How does a small helical protein grip a surface where aromatic rings lie among acidic side chains, serines and glutamines? The rings need nonpolar cover, while polar groups that give up water need new partners. The target here is a bacterial Ltp family lipoprotein, and the binder is a 72-residue minibinder.

Target sequence: DHTPLGNSSSSSKESSSNTNNTSSTFSQQQALRSAETYLKYSAFSKKGLINQLEFEGFSNSDATYAAEHCGADWNEQAFKCAQSYLLYSSFSYKGLVDQLKFEGFTSSQAEYGASKAYK

Starting binder: VLEEILAILRGEGEPVSKEEFEEMLNEVMKEEDEEAMKEIEEAAKEIKNKKYYVVVMRTLERQRLRKLIRNQ

This is the structural model for those sequences.
């Protein structure tokens, strides 16, 4: 009874069927390129990179796509952040872990980064 | 907005999220008020609030990068 009524005769199935909600593979690619550029110059948590891309004007969904597809290793990003923090200031081990959590890293990522940098 | 930033750096008032603090900094930067940004940077250096100090320093770097990207 719930018959899907196609309307047009052809269309849809030729190559890639998407017409309207393909809101933007292009916009996702633009967000991804921006994320890659940011990562060349600074280390980010995933949350922090999403926020930076939103500040640039990308939608939350495009920024999230970029953070998930940019190839970042968030454990290594936490390590790089921890190294830079130690250049700016001194920290106890716990203080460094806490700073990484404030940056937006998960507890696991913060412990990884701090334990690797605190040597 | 400047007074709020300085209060946060001094540890006065309610803590804010990293994102909210960054938004305040970005508003000052959009007005191109270099004296306000100098005051923020100096306050961050003299105050023991390391949490927000590193946010200030990283936000300054990111703003320069943002301008370079837009200036392609």
């Amino acid at each position: 009874d719930h018959t899907p009524l196609g309307n047009s005769s052809s269309s849809s199935k030729e190559s890639s069927s998407n017409t309207n909600n393909t809101s933007s593979t292009f916009s996702q690619q633009q967000a991804l390129r921006s994320a890659e550029t940011y990562l060349k110059y600074s280390a980010f948590s995933k949350k922090g990179l999403i926020n930076q891309l939103e500040f640039e004007g990308f939608s939350n969904s495009d920024a999230t796509y970029a953070a998930e597809h940019c190839g970042a290793d968030w454990n290594e990003q936490a390590f790089k952040c921890a190294q830079s923090y130690l250049l700016y200031s001194s920290f106890s081990y716990k203080g460094l872990v806490d700073q990484l959590k404030f940056e937006g890293f998960t507890s696991s990522q913060a412990e990884y980064g701090a334990s690797k940098a605190y040597k | 907005v400047l007074e709020e930033i300085l209060a946060i750096l001094r540890g006065e008032g309610e803590p804010v999220s990293k994102e909210e603090f960054e938004e305040m900094l970005n508003e000052v930067m959009k007005e191109e008020d270099e004296e306000a940004m100098k005051e923020i940077e100096e306050a961050a250096k003299e105050i023991k609030n390391k949490k927000y100090y590193v946010v200030v320093m990283r936000t300054l770097e990111r703003q320069r990068l943002r301008k370079l990207i837009r200036n392609q």

The binder meets the target through its second and fourth helices, and each trial mutates the best design so far. All structures and binding outcomes here are computed predictions, not measurements.

Trial 1. Does the M57F, R58D, L65M variant improve binding to the target?

Prediction: No, it is a regression. In the starting binder, R58 on helix 4 forms a salt bridge with target E103 and hydrogen bonds to target S42 and the A43 backbone, while M57 and L65 rest against target tyrosines. The variant cannot be placed reliably. Aspartate might repel target E103, though any of the mutations could contribute.

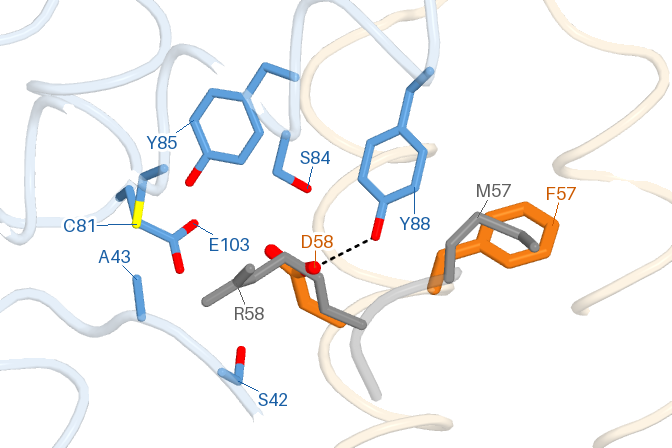
R58D and M57F near target S42, A43, Y88 and E103, with old side chains gray, new ones orange and target residues blue. Throughout, dashed lines are the polar contacts of just the one model drawn; some don't hold up in repeat predictions, and the text doesn't count them.

Trial 2. Does N26E with Y52H raise, lower or preserve binding?

Prediction: It lowers binding. Binder N26, on helix 2, lies against target F55, and binder Y52, on helix 4, against target F102. No dependable bound structure emerges for the variant. A charge and a smaller polar ring may be poorer neighbours for these phenylalanines.

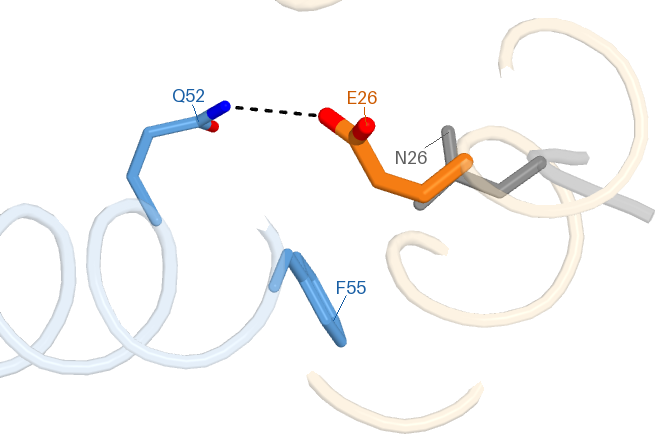
N26E beside target Q52 and F55.

Trial 3. Is the combination of V54L, V55Q and R58K harmful or helpful?

Prediction: Harmful, apparently. Binder V54 sits against target Y85 and Q99, and binder V55 against target F102. The new contacts are uncertain, but leucine adds bulk, glutamine adds polarity, and lysine keeps arginine's charge without its spread of hydrogen bond donors.

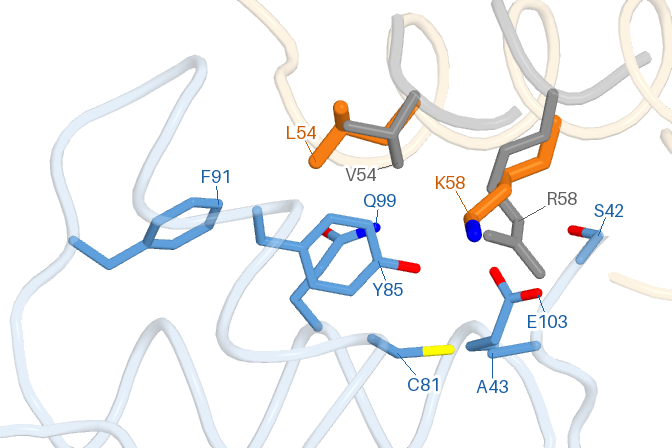
R58K and V54L among target S42, Y85, Q99 and E103.

Trial 4. Does the N26S, R62K variant represent an improvement in binding?

Prediction: Yes, a large improvement. Binder S26 only grazes target F55. On helix 4, K62 keeps the arginine's contact with target F44 and its salt bridge to target E103, but leaves target Q52. Elsewhere, binder K18 and E61 gain hydrogen bonds to target Q99 and S42 respectively, suggesting that the helices settle differently. Both mutations carry forward.

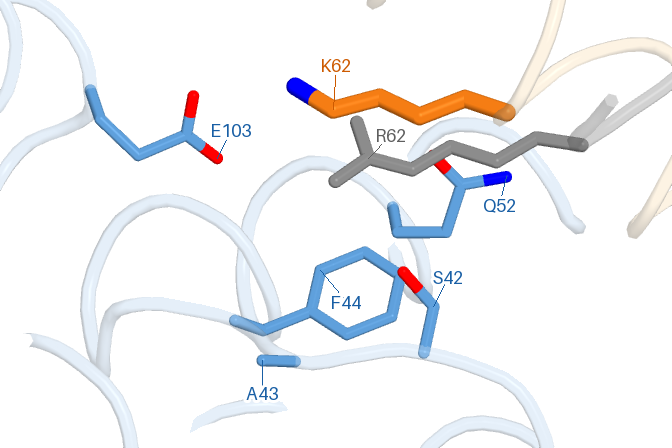
R62K near target F44, Q52 and E103.

Trial 5. Do E22Q, M57Y and K67I together raise, lower or preserve binding?

Prediction: They lower it sharply. In the best design so far, E22 on helix 2 touches target F102, binder M57 touches target Y88, and binder K67 has no steady partner. The variant's position on the target is unresolved, so contacts cannot identify the cause.

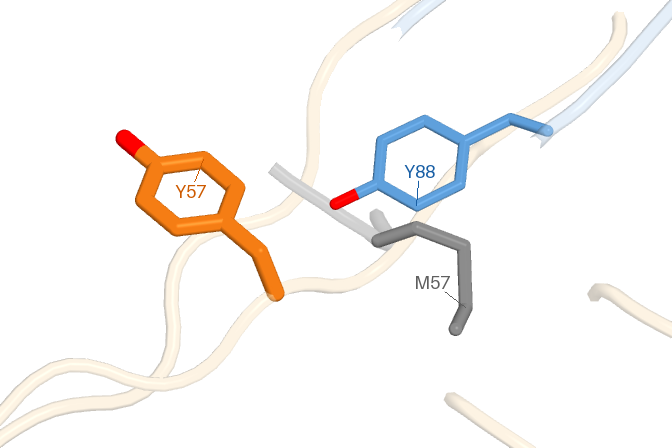
M57Y beside target Y88, with the variant overlaid on the earlier design's pose.

Trial 6. Are V55F, R58K and K62L harmful or helpful as a set?

Prediction: Very harmful, apparently. Binder R58 and K62 both pair with target E103 beforehand, and the variant finds no convincing fit. Altering one cation and removing the other may leave that acid poorly matched, while phenylalanine in place of binder V55 could crowd target F102.

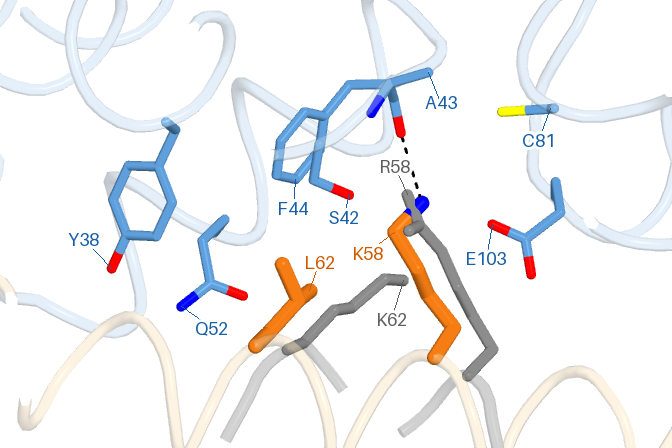
R58K and K62L near target S42, F44, Q52 and E103.

Trial 7. Does the E19Y, E61R, Q72K variant improve binding?

Prediction: No, it is a large regression. Binder Y19 keeps the contact with target F102, and the terminal K72 loses a faint one with target Y41. Binder E61 hydrogen bonds to target S42 and Y88; its replacement keeps the serine and adds a salt bridge to target E103. Meanwhile binder R58 loses its bond to that serine, so the arginines may be competing for partners.

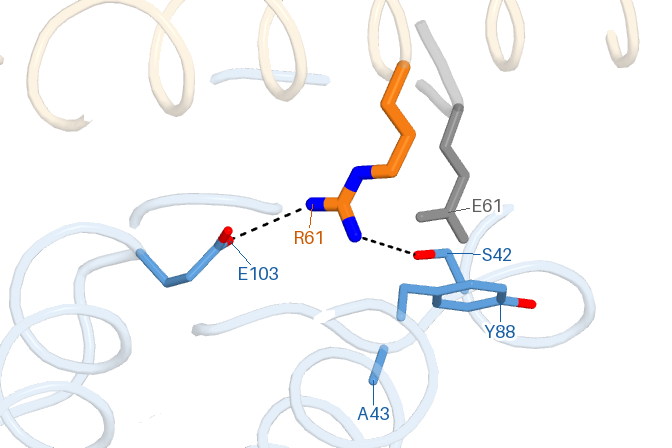
E61R among target S42, A43, Y88 and E103.

Trial 8. Does S26N with K67I raise, lower or preserve binding?

Prediction: It raises binding. The restored binder N26 meets target F55 more fully than serine does, a plausible source of the gain, since binder position 67 has no lasting contact before or after. Binder K62 loses its salt bridge to target E103, which therefore seems dispensable. Both mutations carry forward, leaving R62K and K67I as the only differences from the start.

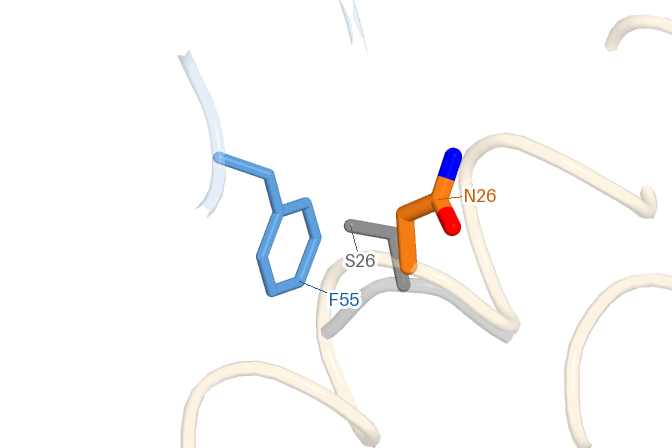
S26N beside target F55.

Trial 9. Is combining E22Q, I47S and M57Y harmful or helpful?

Prediction: Very harmful, apparently. Binder E22 and M57 lean on target F102 and Y88 respectively, while binder I47 lies in a loop without a steady target partner. The variant yields no trustworthy complex. It shares E22Q and M57Y with trial 5, but neither trial separates them.

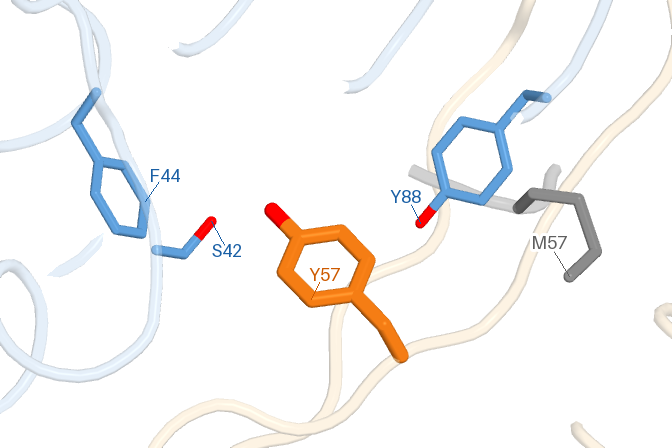
M57Y near target S42, F44 and Y88, with the variant overlaid on the earlier design's pose.

Trial 10. Does the K18Y, K50D, K62R variant represent an improvement?

Prediction: No, a large regression. Binder Y18 still touches target F102 but lacks the lysine's hydrogen bond to target Q99. Binder D50 shifts to target S89, giving up target F91 and a bond to the target S90 backbone. Binder R62 stays against target F44 and Q52, yet binder positions 62 and 66 both lose hydrogen bonds to that glutamine. These polar losses may outweigh the new contacts.

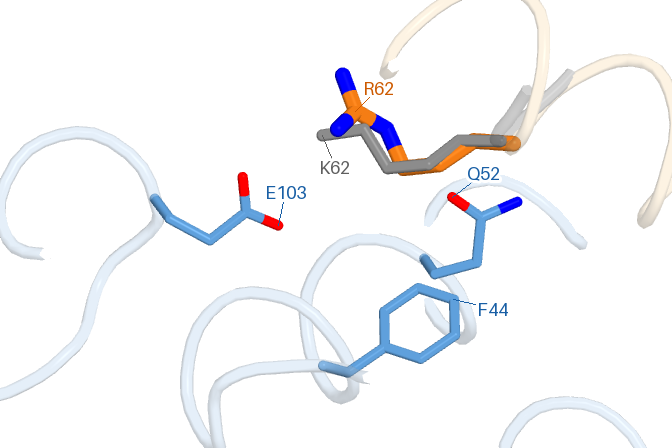
K62R near target F44, Q52 and E103.

Trial 11. Does Y53M with Q63F raise, lower or preserve binding?

Prediction: It lowers binding. On helix 4, M53 brushes target Y88 just as the tyrosine does, and binder F63 turns a marginal contact with target F55 into a fuller one. Binder K62 even regains its salt bridge with target E103. The contacts do not explain this result.

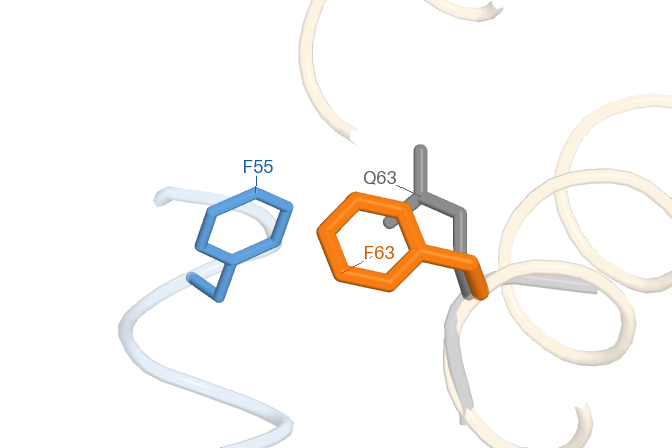
Q63F beside target F55.

Trial 12. Are K18L, E22L and E61R harmful or helpful together?

Prediction: Very harmful, apparently. Binder K18 and E22 both lie against target F102, and the lysine also bonds to target Q99. The variant's binding arrangement is uncertain. Leucine could cover a ring but cannot supply that hydrogen bond, and E61R may again intrude on binder R58.

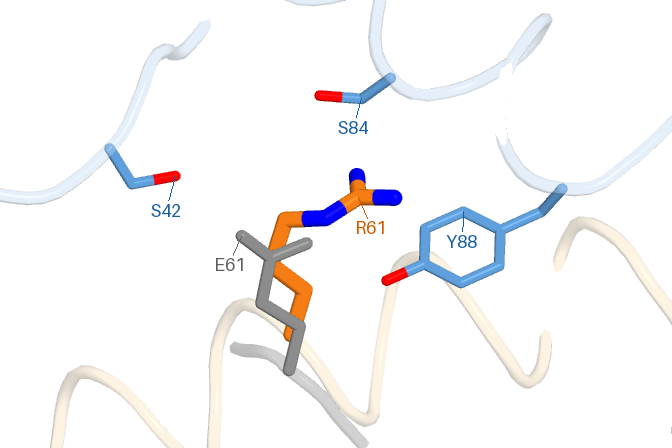
E61R near target S42, S84 and Y88.

Trial 13. Does the K50T, R66N variant improve binding?

Prediction: No, it is a large regression. Binder T50 keeps target F91 but loses the hydrogen bond to the target S90 backbone. Binder R66 stretches across target Y38, Q52 and F55 and bonds to the glutamine, whereas asparagine only skims them. Helix 2 also loses contacts with target Q99 and F102. Side chain reach may matter at these widely spaced sites on helix 4.

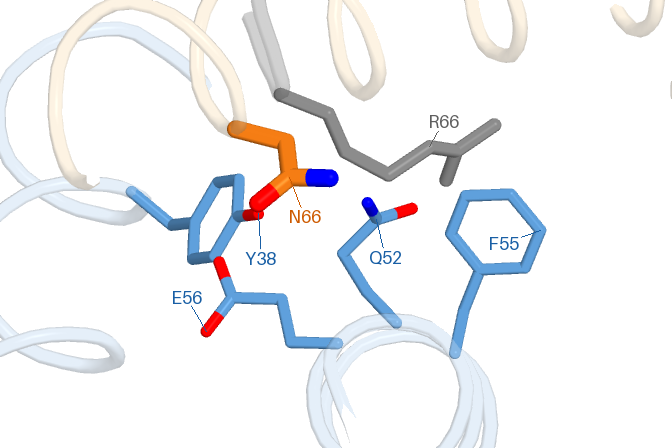
R66N among target Y38, Q52, F55 and E56.

Trial 14. Do I47S, M57Y and E61Q together raise, lower or preserve binding?

Prediction: They raise it. Binder Y57 retains the methionine's contact with target Y88 and adds a hydrogen bond to target S84, a double role that suits a ring bearing a hydroxyl. Binder Q61 gives up the glutamate's bonds to target S42 and Y88, and binder position 47 still has no steady contact. All three mutations carry forward.

Trial 9 differs only in having E22Q instead of E61Q. Either losing binder E22 is costly, or the tyrosine needs Q61 one helical turn away, or both.

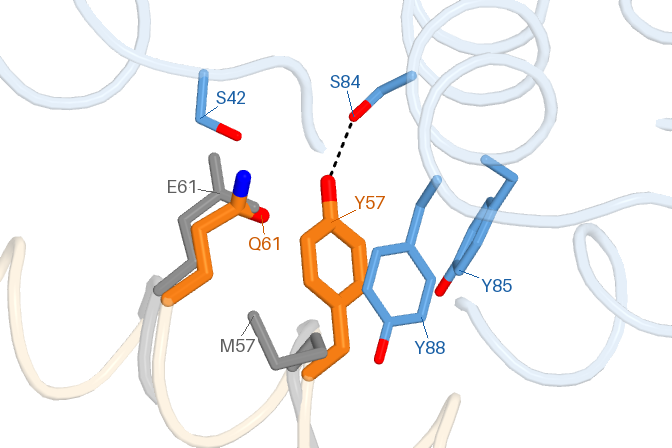
M57Y and E61Q near target S42, S84, Y85 and Y88.

Trial 15. Is K62R with L65H harmful or helpful?

Prediction: Very harmful, apparently. Binder K62 lies along target F44 and Q52, and binder L65 nestles against target Y38 and Y41. No reliable placement is found for the variant. Histidine may be too polar for the leucine's site, and arginine's broad tip may fit less easily than lysine's.

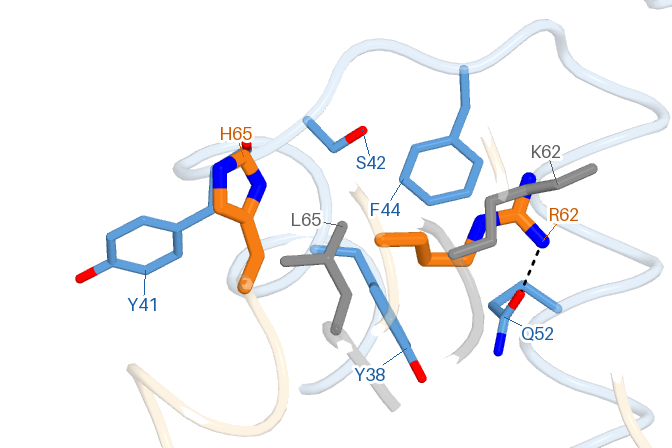
L65H and K62R among target Y38, Y41, F44 and Q52.

Trial 16. Does the V54I, Y57M variant represent an improvement?

Prediction: No, a large regression. Binder V54 touches target Y85, Y88, F91 and Q99, but the larger isoleucine keeps only Y85 and F91. Methionine at binder position 57 holds neither target S84 nor Y88, and binder Y53 also slips off that tyrosine. Uncovering target Y88 is a likely cause, though the mutations' shares are unknown.

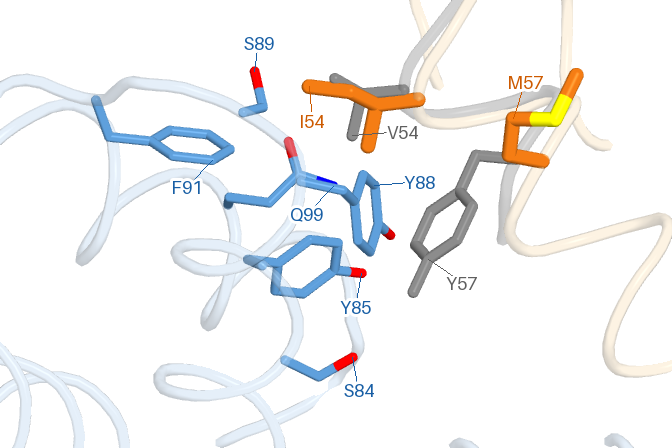
V54I and Y57M among target S84, Y85, Y88, F91 and Q99.

The best design overall comes from trial 14. It carries I47S, M57Y, E61Q, R62K and K67I, has a confidently modelled interface, and is predicted to bind far better than the start.

Final binder: VLEEILAILRGEGEPVSKEEFEEMLNEVMKEEDEEAMKEIEEAAKESKNKKYYVVVYRTLQKQRLRILIRNQ

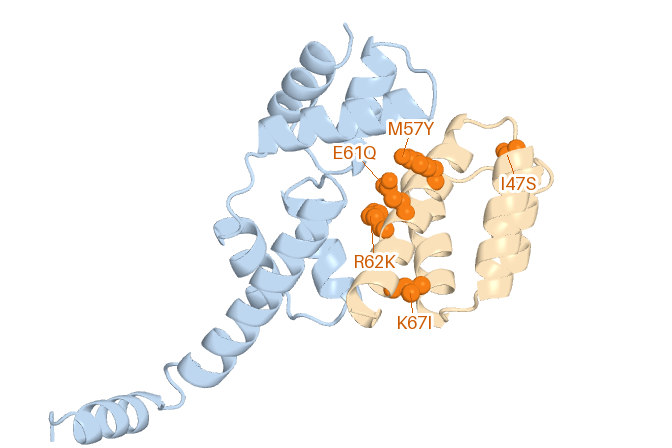
The whole final complex, with the target pale blue, the binder pale orange and side chains that differ from the start as orange spheres.

What does this target want from a binder? Because every trial combines mutations, preferences at single positions are inferences. Along binder helix 4, the predictions favor a compact valine at 54 among target Y85, Y88 and F91, another at 55 against target F102, and a tyrosine at 57, accompanied by glutamine at 61, reaching target S84 and Y88. They favor arginine at 58 to link target S42, A43 and E103, lysine at 62 along target F44 and Q52, and leucine at 65 against target Y38 and Y41. Long hydrogen bond donors, binder K50 and R66, flank this stretch. On helix 2, they favor K18 and E22 around target F102 and N26 against target F55.

The predictions discourage replacing binder R58 or E22, putting arginine at 61 or 62, and shortening the side chains at 50 and 66. An extra salt bridge or aromatic contact is no guarantee of better predicted binding. The favored designs keep the target's rings covered while offering hydrogen bonds to the polar groups between them.